The target was a Rotaria protein annotated as Maturase K, possibly a single domain of it. The site was a surface of strands and adjoining loops, with a polar, charged patch and a more hydrophobic stretch. The binder was a nanobody (VHH).

Target sequence: MLNLEELTLFISVIRSDTPYIDGNQLYDKVLNYMPRLNKFIFSIRTRIMNDYCNAIISLPSNSDIRNSFIKRGIHSIDTYADDQLINNRGNCHVYSLPYEFQEFLFMSNCFQGGNFDKVRLLSMDDIRPFEHELFKIIAKDFPFLQQLSIYNDKAQKNKQHYSSTLITFNHLFKLNLFCAHHDYIIQFLSENNTCLPCLTNLIIIYERLRIITHDFTNDMTRRNCTKIKSLVTCQPLVGTQNFYSYFPSL

Starting nanobody: EVQLVESGGGVVQPGGSLRLSCAASGFTFDLNIMYWYRQAAGIERELIASIIGVSRTKYVDSVKGRFTISRDNSENTMYLQMNSLRAEDTGLYYCASTQLVSVGEPFPDYLYWGQGTLVTVSS

Predicted structure:
């Protein structure tokens, strides 16, 4: 470690009763042992999961986290963090800039944008609903995104998706909505909301799609489904004629 | 091929702790729903915990406050931290994952299952 000149960290840490990893902890436990380090590329997520603890945890602000890295000479970073627990959960993501990884994992609603031209896989996970405006940011800031997974079982608060700008994901070929509230099926597959010209792989709960399409008799999602070659579900199904007209490339 | 391998079972005294692991292989970047089940002798398997993503957890009442499910998707591993163990927690512990299949492929059971790891709580 004393001779290490480059370090790359891509880690996630789950904690129950301690605050987020900050620049001081990282220095004390890792960087202090690497005096010759001159290149540090990182993405560090701390998730607090306090399912059964009654202890009150004081959380640092996003500014406190940022300043802890700056005070340690790490200036080219960005961070987003919850400043209080919501349903016993807190999230912090701190990473070096430019963002060099192909994966951006477990994005929460605290994300405020950036430049992520190298990211190909994004997963989004929050106990608060994701809204249309966040997906607009993602389409702009992740221009080469190829794979997207949504983990959110909460209904969207604003359901008037068709009244706003059409969102396009030019390179997205794989979409995982298996663990997503049906509002996100409408968000991503309705041609009034989203255009997915490269979508070939869909992971979804079949029954939710069947209900939304009225047994595949309406055209709401038809355009985004035309190129799907792989439809992955949790159970076998025997498709109807209407189903196969929706998925002609299967 | 999808495989789920549990580890970390053993013998522990009442009030003790164990940490179970479930290593998954055969799929990448697919975030399935992961489950822990347990089976006491002569009883059907019971679901005791589930996790969606990294933060959406659910527990059966008998383990609430004592067990914590978590997952590290970078290592493709799920965990069960078991604290304040009781004699009635004795049993075979299974991890499970939702099976995802392509339409038109032969389909397996609805869940992938591990082989189980034995937990014995005895004085």
């Amino acid at each position: 470690m004393l001779n290490l000149e480059e370090l790359t960290l891509f880690i996630s840490v789950i904690r129950s009763d301690t605050p987020y990893i900050d620049g001081n902890q990282l220095y004390d436990k890792v960087l202090n042992y690497m005096p010759r380090l001159n290149k540090f590329i990182f993405s560090i997520r701390t998730r607090i999961m306090n399912d059964y603890c009654n202890a009150i945890i004081s959380l640092p602000s996003n500014s406190d986290i940022r300043n802890s890295f700056i005070k340690r000479g790490i200036h080219s970073i960005d961070t987003y963090a919850d400043d209080q627990l919501i349903n016993n959960r807190g999230n912090c993501h701190v990473y070096s800039l430019p963002y060099e990884f192909q994966e951006f994992l477990f994005m929460s609603n605290c994300f405020q944008g950036g430049n992520f031209d190298k990211v190909r896989l994004l997963s989004m996970d929050d106990i608060r609903p994701f809204e249309h405006e966040l997906f607009k940011i993602i389409a702009k800031d992740f221009p080469f995104l190829q794979q997207l997974s949504i983990y959110n079982d909460k209904a969207q608060k604003n359901k008037q998706h068709y009244s706003s700008t059409l969102i396009t994901f030019n390179h997205l070929f794989k979409l995982n909505l298996f663990c997503a509230h049906h509002d996100y099926i409408i968000q991503f597959l309705s041609e009034n909301n989203t255009c997915l010209p490269c979508l070939t792989n869909l992971i979804i709960i079949y029954e939710r799609l069947r209900i939304i399409t009225h047994d595949f008799t309406n055209d709401m999602t038809r355009r985004n489904c035309t190129k799907i070659k792989s439809l992955v579900t949790c159970q076998p199904l025997v498709g109807t004629q209407n189903f196969y007209s929706y998925f002609p490339s299967l | 091929e999808v495989q789920l391998v549990e580890s970390g079972g053993g013998v522990v005294q009442p009030g003790g702790s164990l940490r179970l692991s479930c290593a998954a292989s055969g799929f990448t970047f697919d975030l399935n729903i992961m489950y822990w089940y347990r089976q006491a002798a002569g009883i059907e398997r019971e679901l005791i915990a589930s996790i969606i993503g990294v933060s959406r957890t659910k527990y059966v009442d008998s383990v609430k406050g004592r067990f914590t499910i978590s997952r590290d998707n970078s290592e493709n591993t799920m965990y069960l931290q078991m604290n304040s163990l009781r004699a009635e927690d004795t049993g075979l512990y299974y991890c499970a994952s939702t099976q995802l299949v392509s339409v038109g492929e032969p389909f397996p059971d609805y869940l992938y299952w591990g082989q189980g790891t034995l937990v014995t709580v005895s004085s």

Numbering runs sequentially along each chain and follows no antibody scheme. At the start, the binder's CDR2 met the polar patch around target R47, D51, R89, D125 and D153. CDR1 lay by target F178, and CDR3 paired its backbone with target L231 and T233 and covered the loop around P236. All structures and binding outcomes here were predicted by computer, and none was measured. Each trial made a change to the parent, meaning the best design up to that point.

Trial 1 made Y110R in CDR3, and the prediction was a worse binder than the parent. The tyrosine had rested against target C234, Q235 and P236, whereas the arginine variant could not be placed reliably. Aromatic rings stack well on proline, and a flexible, charged side chain was probably a poor substitute.

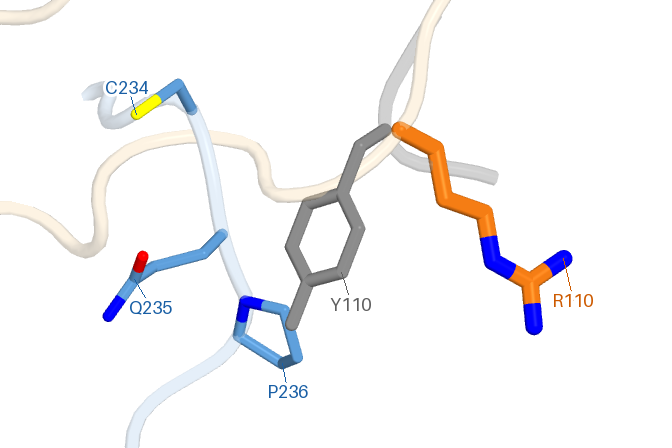
Y110R laid onto the parent's pose near target C234, Q235 and P236, with the old side chain gray, the new one orange and target residues blue. Each close-up shows one of several predicted models, with close polar atoms joined by dashes; the text follows the consensus of the predictions, so the two can differ.

Following Y110F in trial 2, the target was expected to be bound less well than by the parent. Phenylalanine kept the ring that had met target C234, Q235 and P236, yet no dependable complex emerged. This suggested that the hydroxyl mattered, although the tyrosine's contacts included no hydrogen bond to explain why.

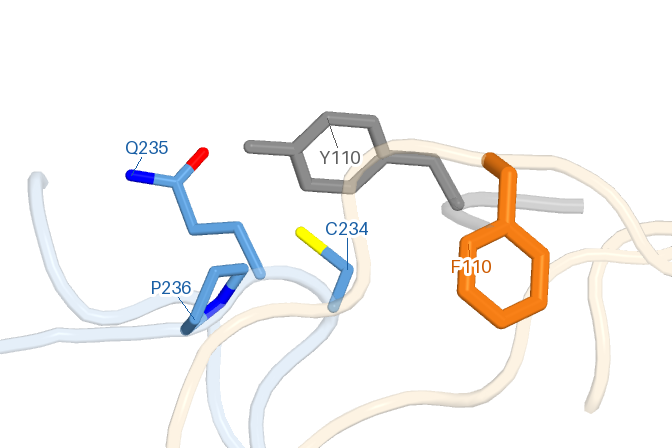
Y110F laid onto the parent's pose near target C234, Q235 and P236.

In a word, the prediction for L31F in trial 3 was neutral. This CDR1 leucine had only grazed target Y151, N176 and C179. Phenylalanine settled against target N176, and elsewhere binder T68 gained a backbone hydrogen bond with target Y52. The added contacts brought no evident advantage, and the change was not kept.

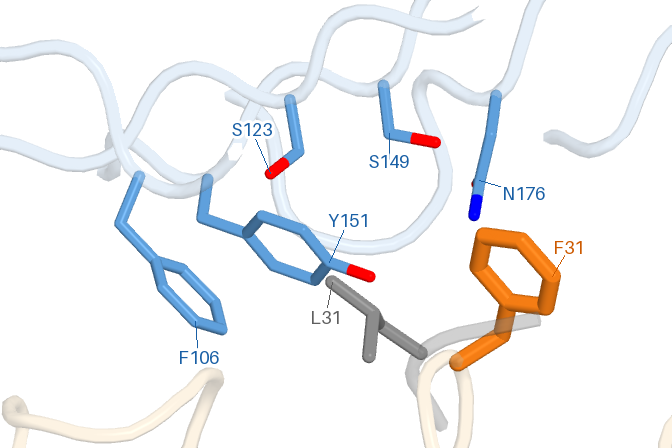
L31F with target F106, S123, S149, Y151 and N176.

Trial 4 changed the binder by L31W, with no net effect on predicted binding. Tryptophan reached target K174, N176 and I203, and binder S55 came to lie against target R47. As with phenylalanine, the extra contact may have been offset by the cost of fitting a large ring. The starting design remained the parent.

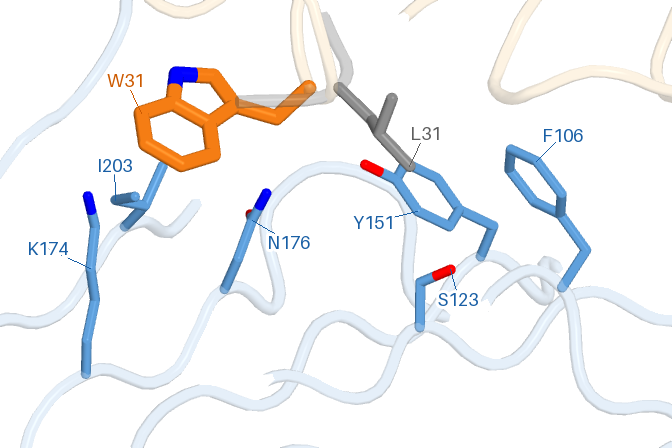
L31W among target residues including Y151, K174, N176 and I203.

Compared with the parent, I52F in trial 5 produced tighter predicted binding. The CDR2 isoleucine had contacted target C179, and phenylalanine held that contact while extending to target D153. The broader, flat side chain probably covered these loop residues more fully. The variant came out ahead even though binder R56 now sat near the like charge of target K154, and it became the parent.

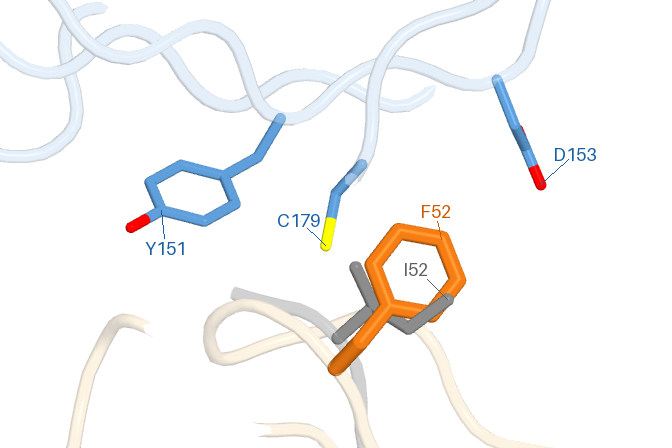
I52F with target Y151, D153 and C179.

With R56W in place in trial 6, computed binding was far weaker than for the parent. The CDR2 arginine had lain against target I127 and formed a salt bridge with D153, despite the nearby K154. The tryptophan variant had no trustworthy placement. It had given up the charge pairing, and its bulky ring may not have fitted this polar spot.

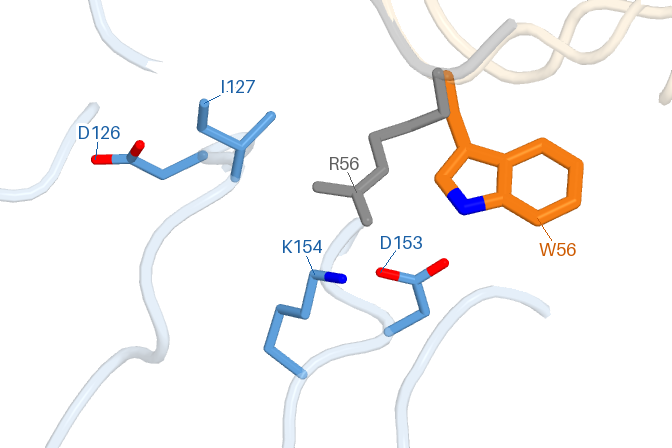
R56W laid onto the parent's pose near target D126, I127, D153 and K154.

Trial 7 made S55M in CDR2, which was predicted to be a neutral change. Serine had a hydrogen bond to target D125 and a backbone hydrogen bond with target R89. Methionine kept only the backbone bond but lay along target R47 and R89. Meanwhile binder V54 lost its packing against target R47 and its backbone bond with D125. Gains and losses seemed to cancel, and serine stayed.

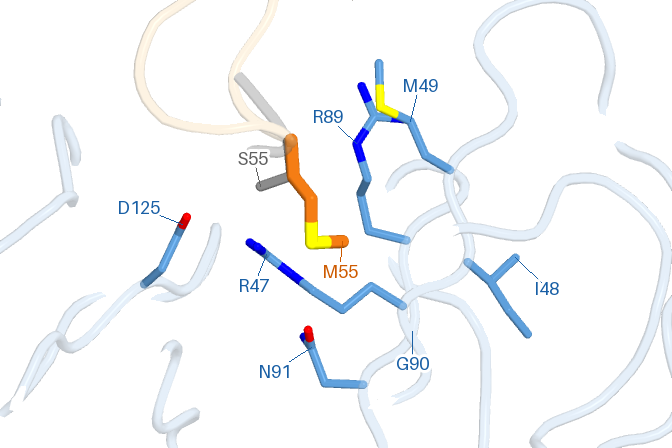
S55M among target residues including R47, M49, R89 and D125.

Following F52Y in trial 8, the nanobody was expected to bind worse than the parent. Phenylalanine had covered target D153 and C179, but with tyrosine the binding geometry was uncertain. The only difference was a hydroxyl, which may have lacked either room or a hydrogen-bonding partner there.

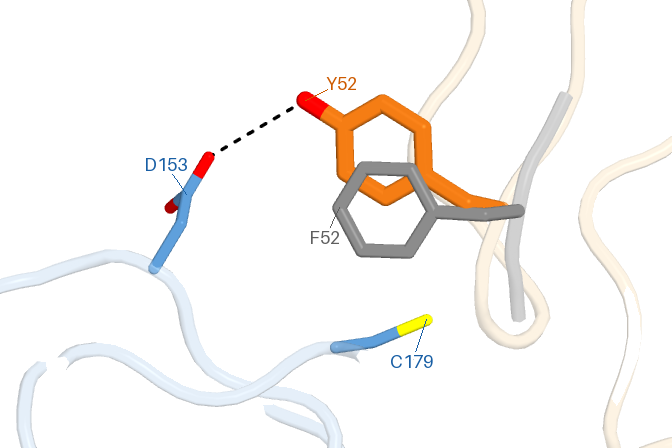
F52Y in the binder with target D153 and C179.

Put briefly, the prediction for R56S in trial 9 was far worse. Serine had neither arginine's charge for target D153 nor its reach toward target I127, and the complex could not be modelled with confidence. Taken with R56W, this suggested that removing the repulsion from target K154 was not enough if nothing replaced the arginine's contacts.

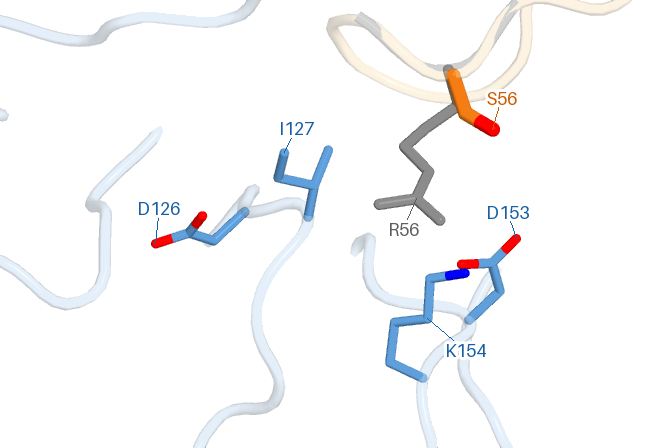
R56S laid onto the parent's pose near target D126, I127, D153 and K154.

Trial 10 changed CDR3 by L100W, and predicted binding was severely impaired. Leucine had nestled against target F178 and C234, while the tryptophan variant found no convincing fit. The large ring probably crowded this space, and it may have disturbed the adjacent backbone pairing of binder V101 with target T233.

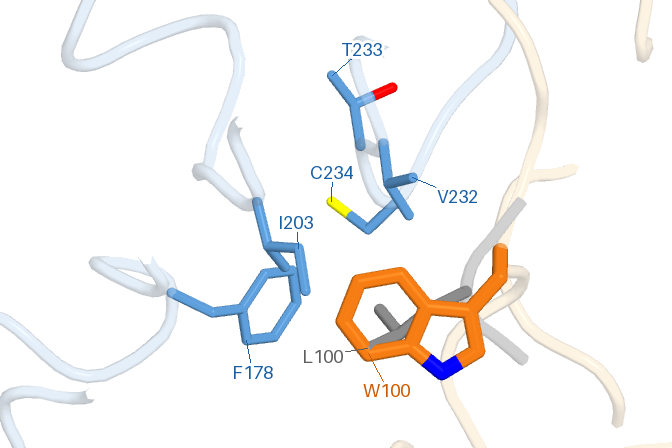
L100W with target F178, I203, V232, T233 and C234.

Relative to the parent, S55W in trial 11 gave looser predicted binding. Serine had bonded to target D125 and, through the backbone, R89, but the new complex was too uncertain for contacts to be assigned. Since flexible methionine had been tolerated, the likely problem was tryptophan's rigid bulk.

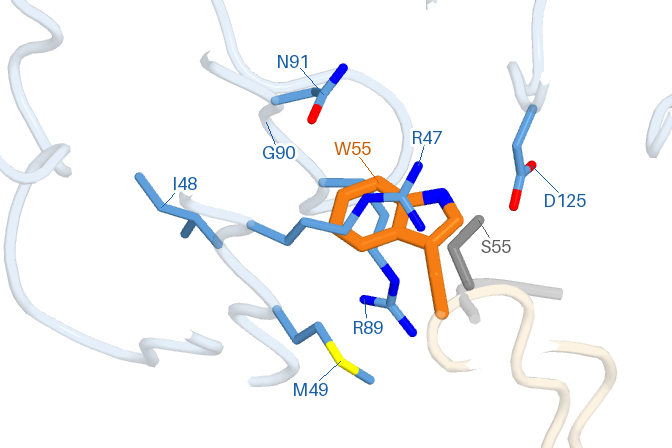
S55W among target residues including R47, M49, R89 and D125.

With Y110F in place in trial 12, now on the parent carrying I52F, modelled binding was far weaker. The tyrosine in this parent leaned on target P236, and removing its hydroxyl again left the nanobody without a reliable placement. The contacts still offered no explanation, but the preference for tyrosine held in both backgrounds.

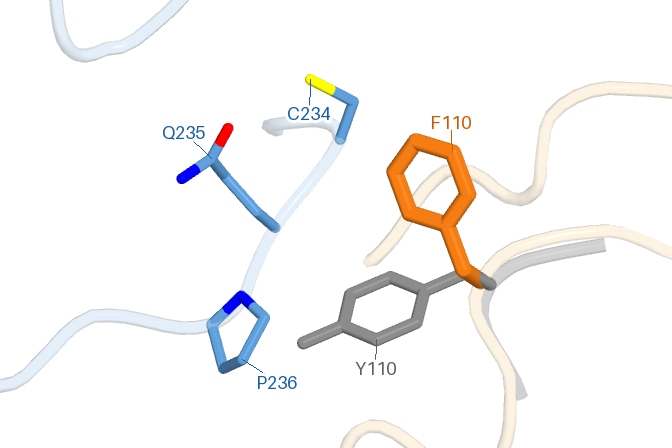
Y110F with target C234, Q235 and P236.

Trial 13 made L31V in CDR1, and the prediction was a far better binder. Leucine had only skimmed target S149, Y151, N176, F178 and I203. Valine sat against target I203, and binder F52 gained contact with target Y151. Tryptophan had also reached I203 without benefit, though before I52F, so that contact alone was an unlikely cause. The compact, branched valine may have let CDR1 and CDR2 seat more closely on the target. L31V/I52F became the parent.

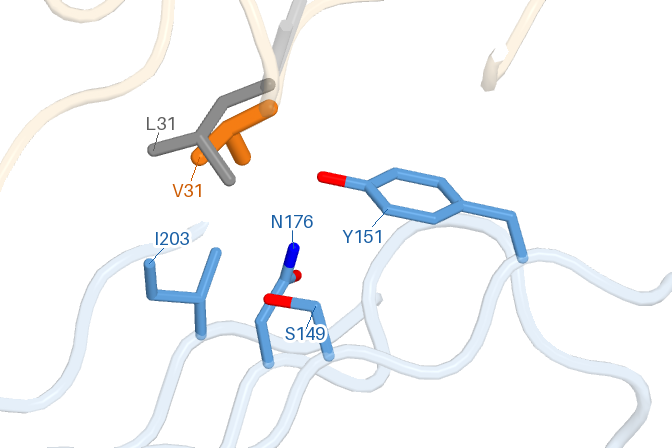
L31V with target S149, Y151, N176 and I203.

Following S102I in trial 14, the target was expected to be bound far less well than by the parent. Serine and isoleucine alike made only glancing contact with target S230, L231 and V232, so the contacts did not explain the drop. This CDR3 position lay between binder V101 and V103, which both paired with the target's backbone, and isoleucine may have strained that arrangement.

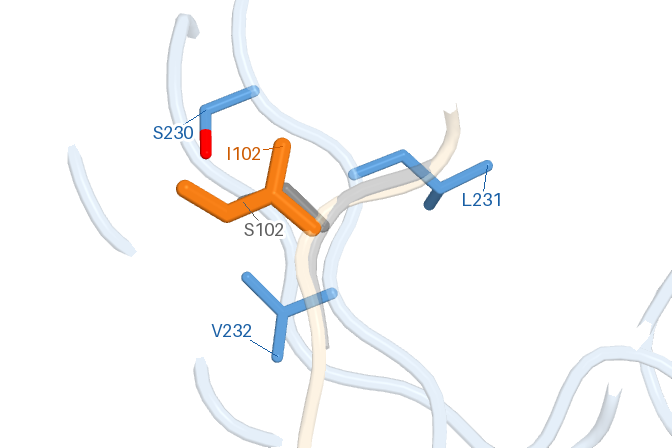
S102I with target S230, L231 and V232.

In a word, the prediction for R56H in trial 15 was better. Arginine had packed and formed a salt bridge with target D153, at the price of lying near K154. Histidine gave up both the bridge and the repulsion. It hydrogen-bonded to target D125 and to the backbone of D126 and Y151, and its ring fitted against I127 and Y151. Binder V54 also gained packing against target D125. A small polar ring seemed to supply replacement contacts that serine was too short and tryptophan too large to make. The change was carried forward.

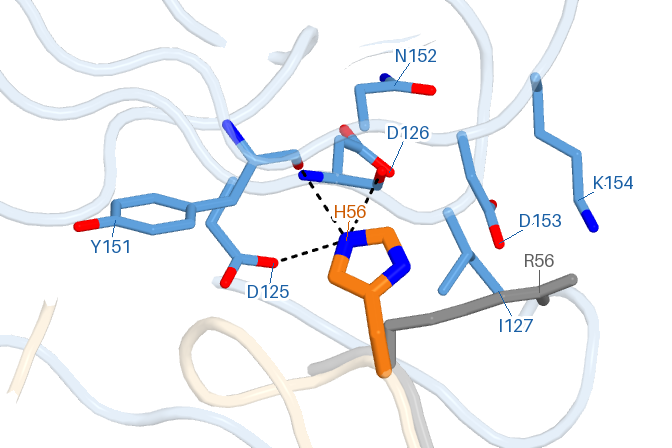
R56H among target residues including D125, D126, I127, Y151, D153 and K154.

Trial 16 changed the binder by S55T, and predicted binding stayed about the same. Threonine preserved serine's hydrogen bond to target D125 and the backbone bond with R89, and it added packing against target R47, R89 and D125. There was apparently room for the methyl group but little to gain from it, so the parent was retained.

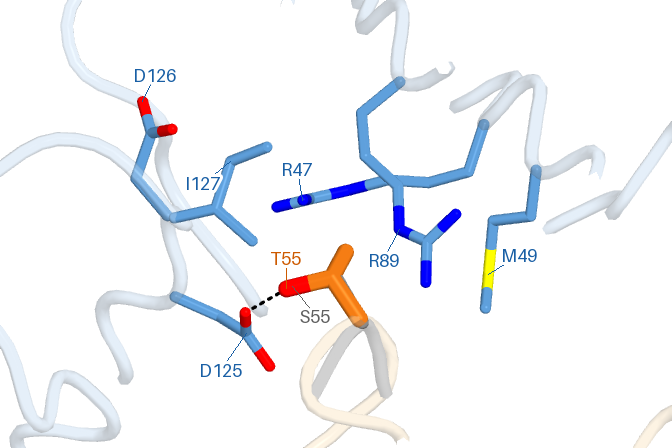
S55T among target residues including R47, M49, R89 and D125.

The best design in the series was L31V/I52F/R56H, which was predicted to bind far better than the start and had a confidently modelled interface.

Its sequence: EVQLVESGGGVVQPGGSLRLSCAASGFTFDVNIMYWYRQAAGIERELIASIFGVSHTKYVDSVKGRFTISRDNSENTMYLQMNSLRAEDTGLYYCASTQLVSVGEPFPDYLYWGQGTLVTVSS

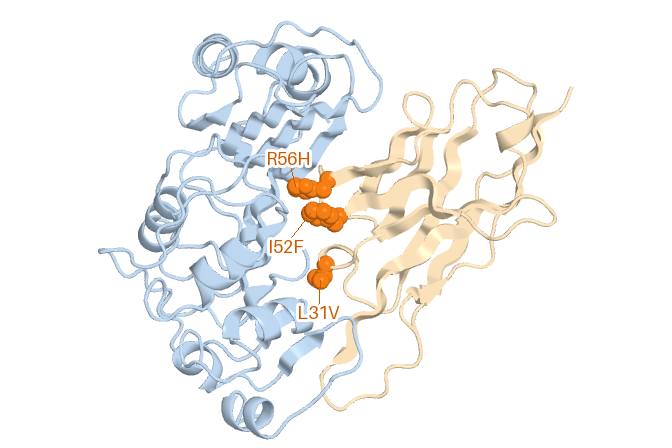
The whole complex, with the target pale blue, the binder pale orange and the side chains of L31V/I52F/R56H as orange spheres.

At the polar patch, the predictions favored a CDR2 that combined close packing with hydrogen bonds. Binder position 52 did best with phenylalanine, spread over target Y151, D153 and C179, and position 56 with histidine, bonded to target D125 and nearby backbone. Serine sufficed at binder 55, where threonine and methionine were tolerated. In CDR1, they favored a small, branched valine at 31 against target I203, while larger rings added contact without predicted gain.

Along the hydrophobic stretch, they favored keeping CDR3 as it was, with leucine at 100 against target F178 and C234, serine at 102, and tyrosine at 110 on target P236. Other parts of the modelled interface were never varied. These included the backbone pairing of binder V101 and V103 with target T233 and L231, the packing of binder I33, V54 and F107, and the hydrogen bonds from binder T57 and Y59 to target D51. The binder substitutions to avoid, by these predictions, were tryptophan at 55, 56 or 100, serine at 56, tyrosine at 52, isoleucine at 102, and arginine or phenylalanine at 110.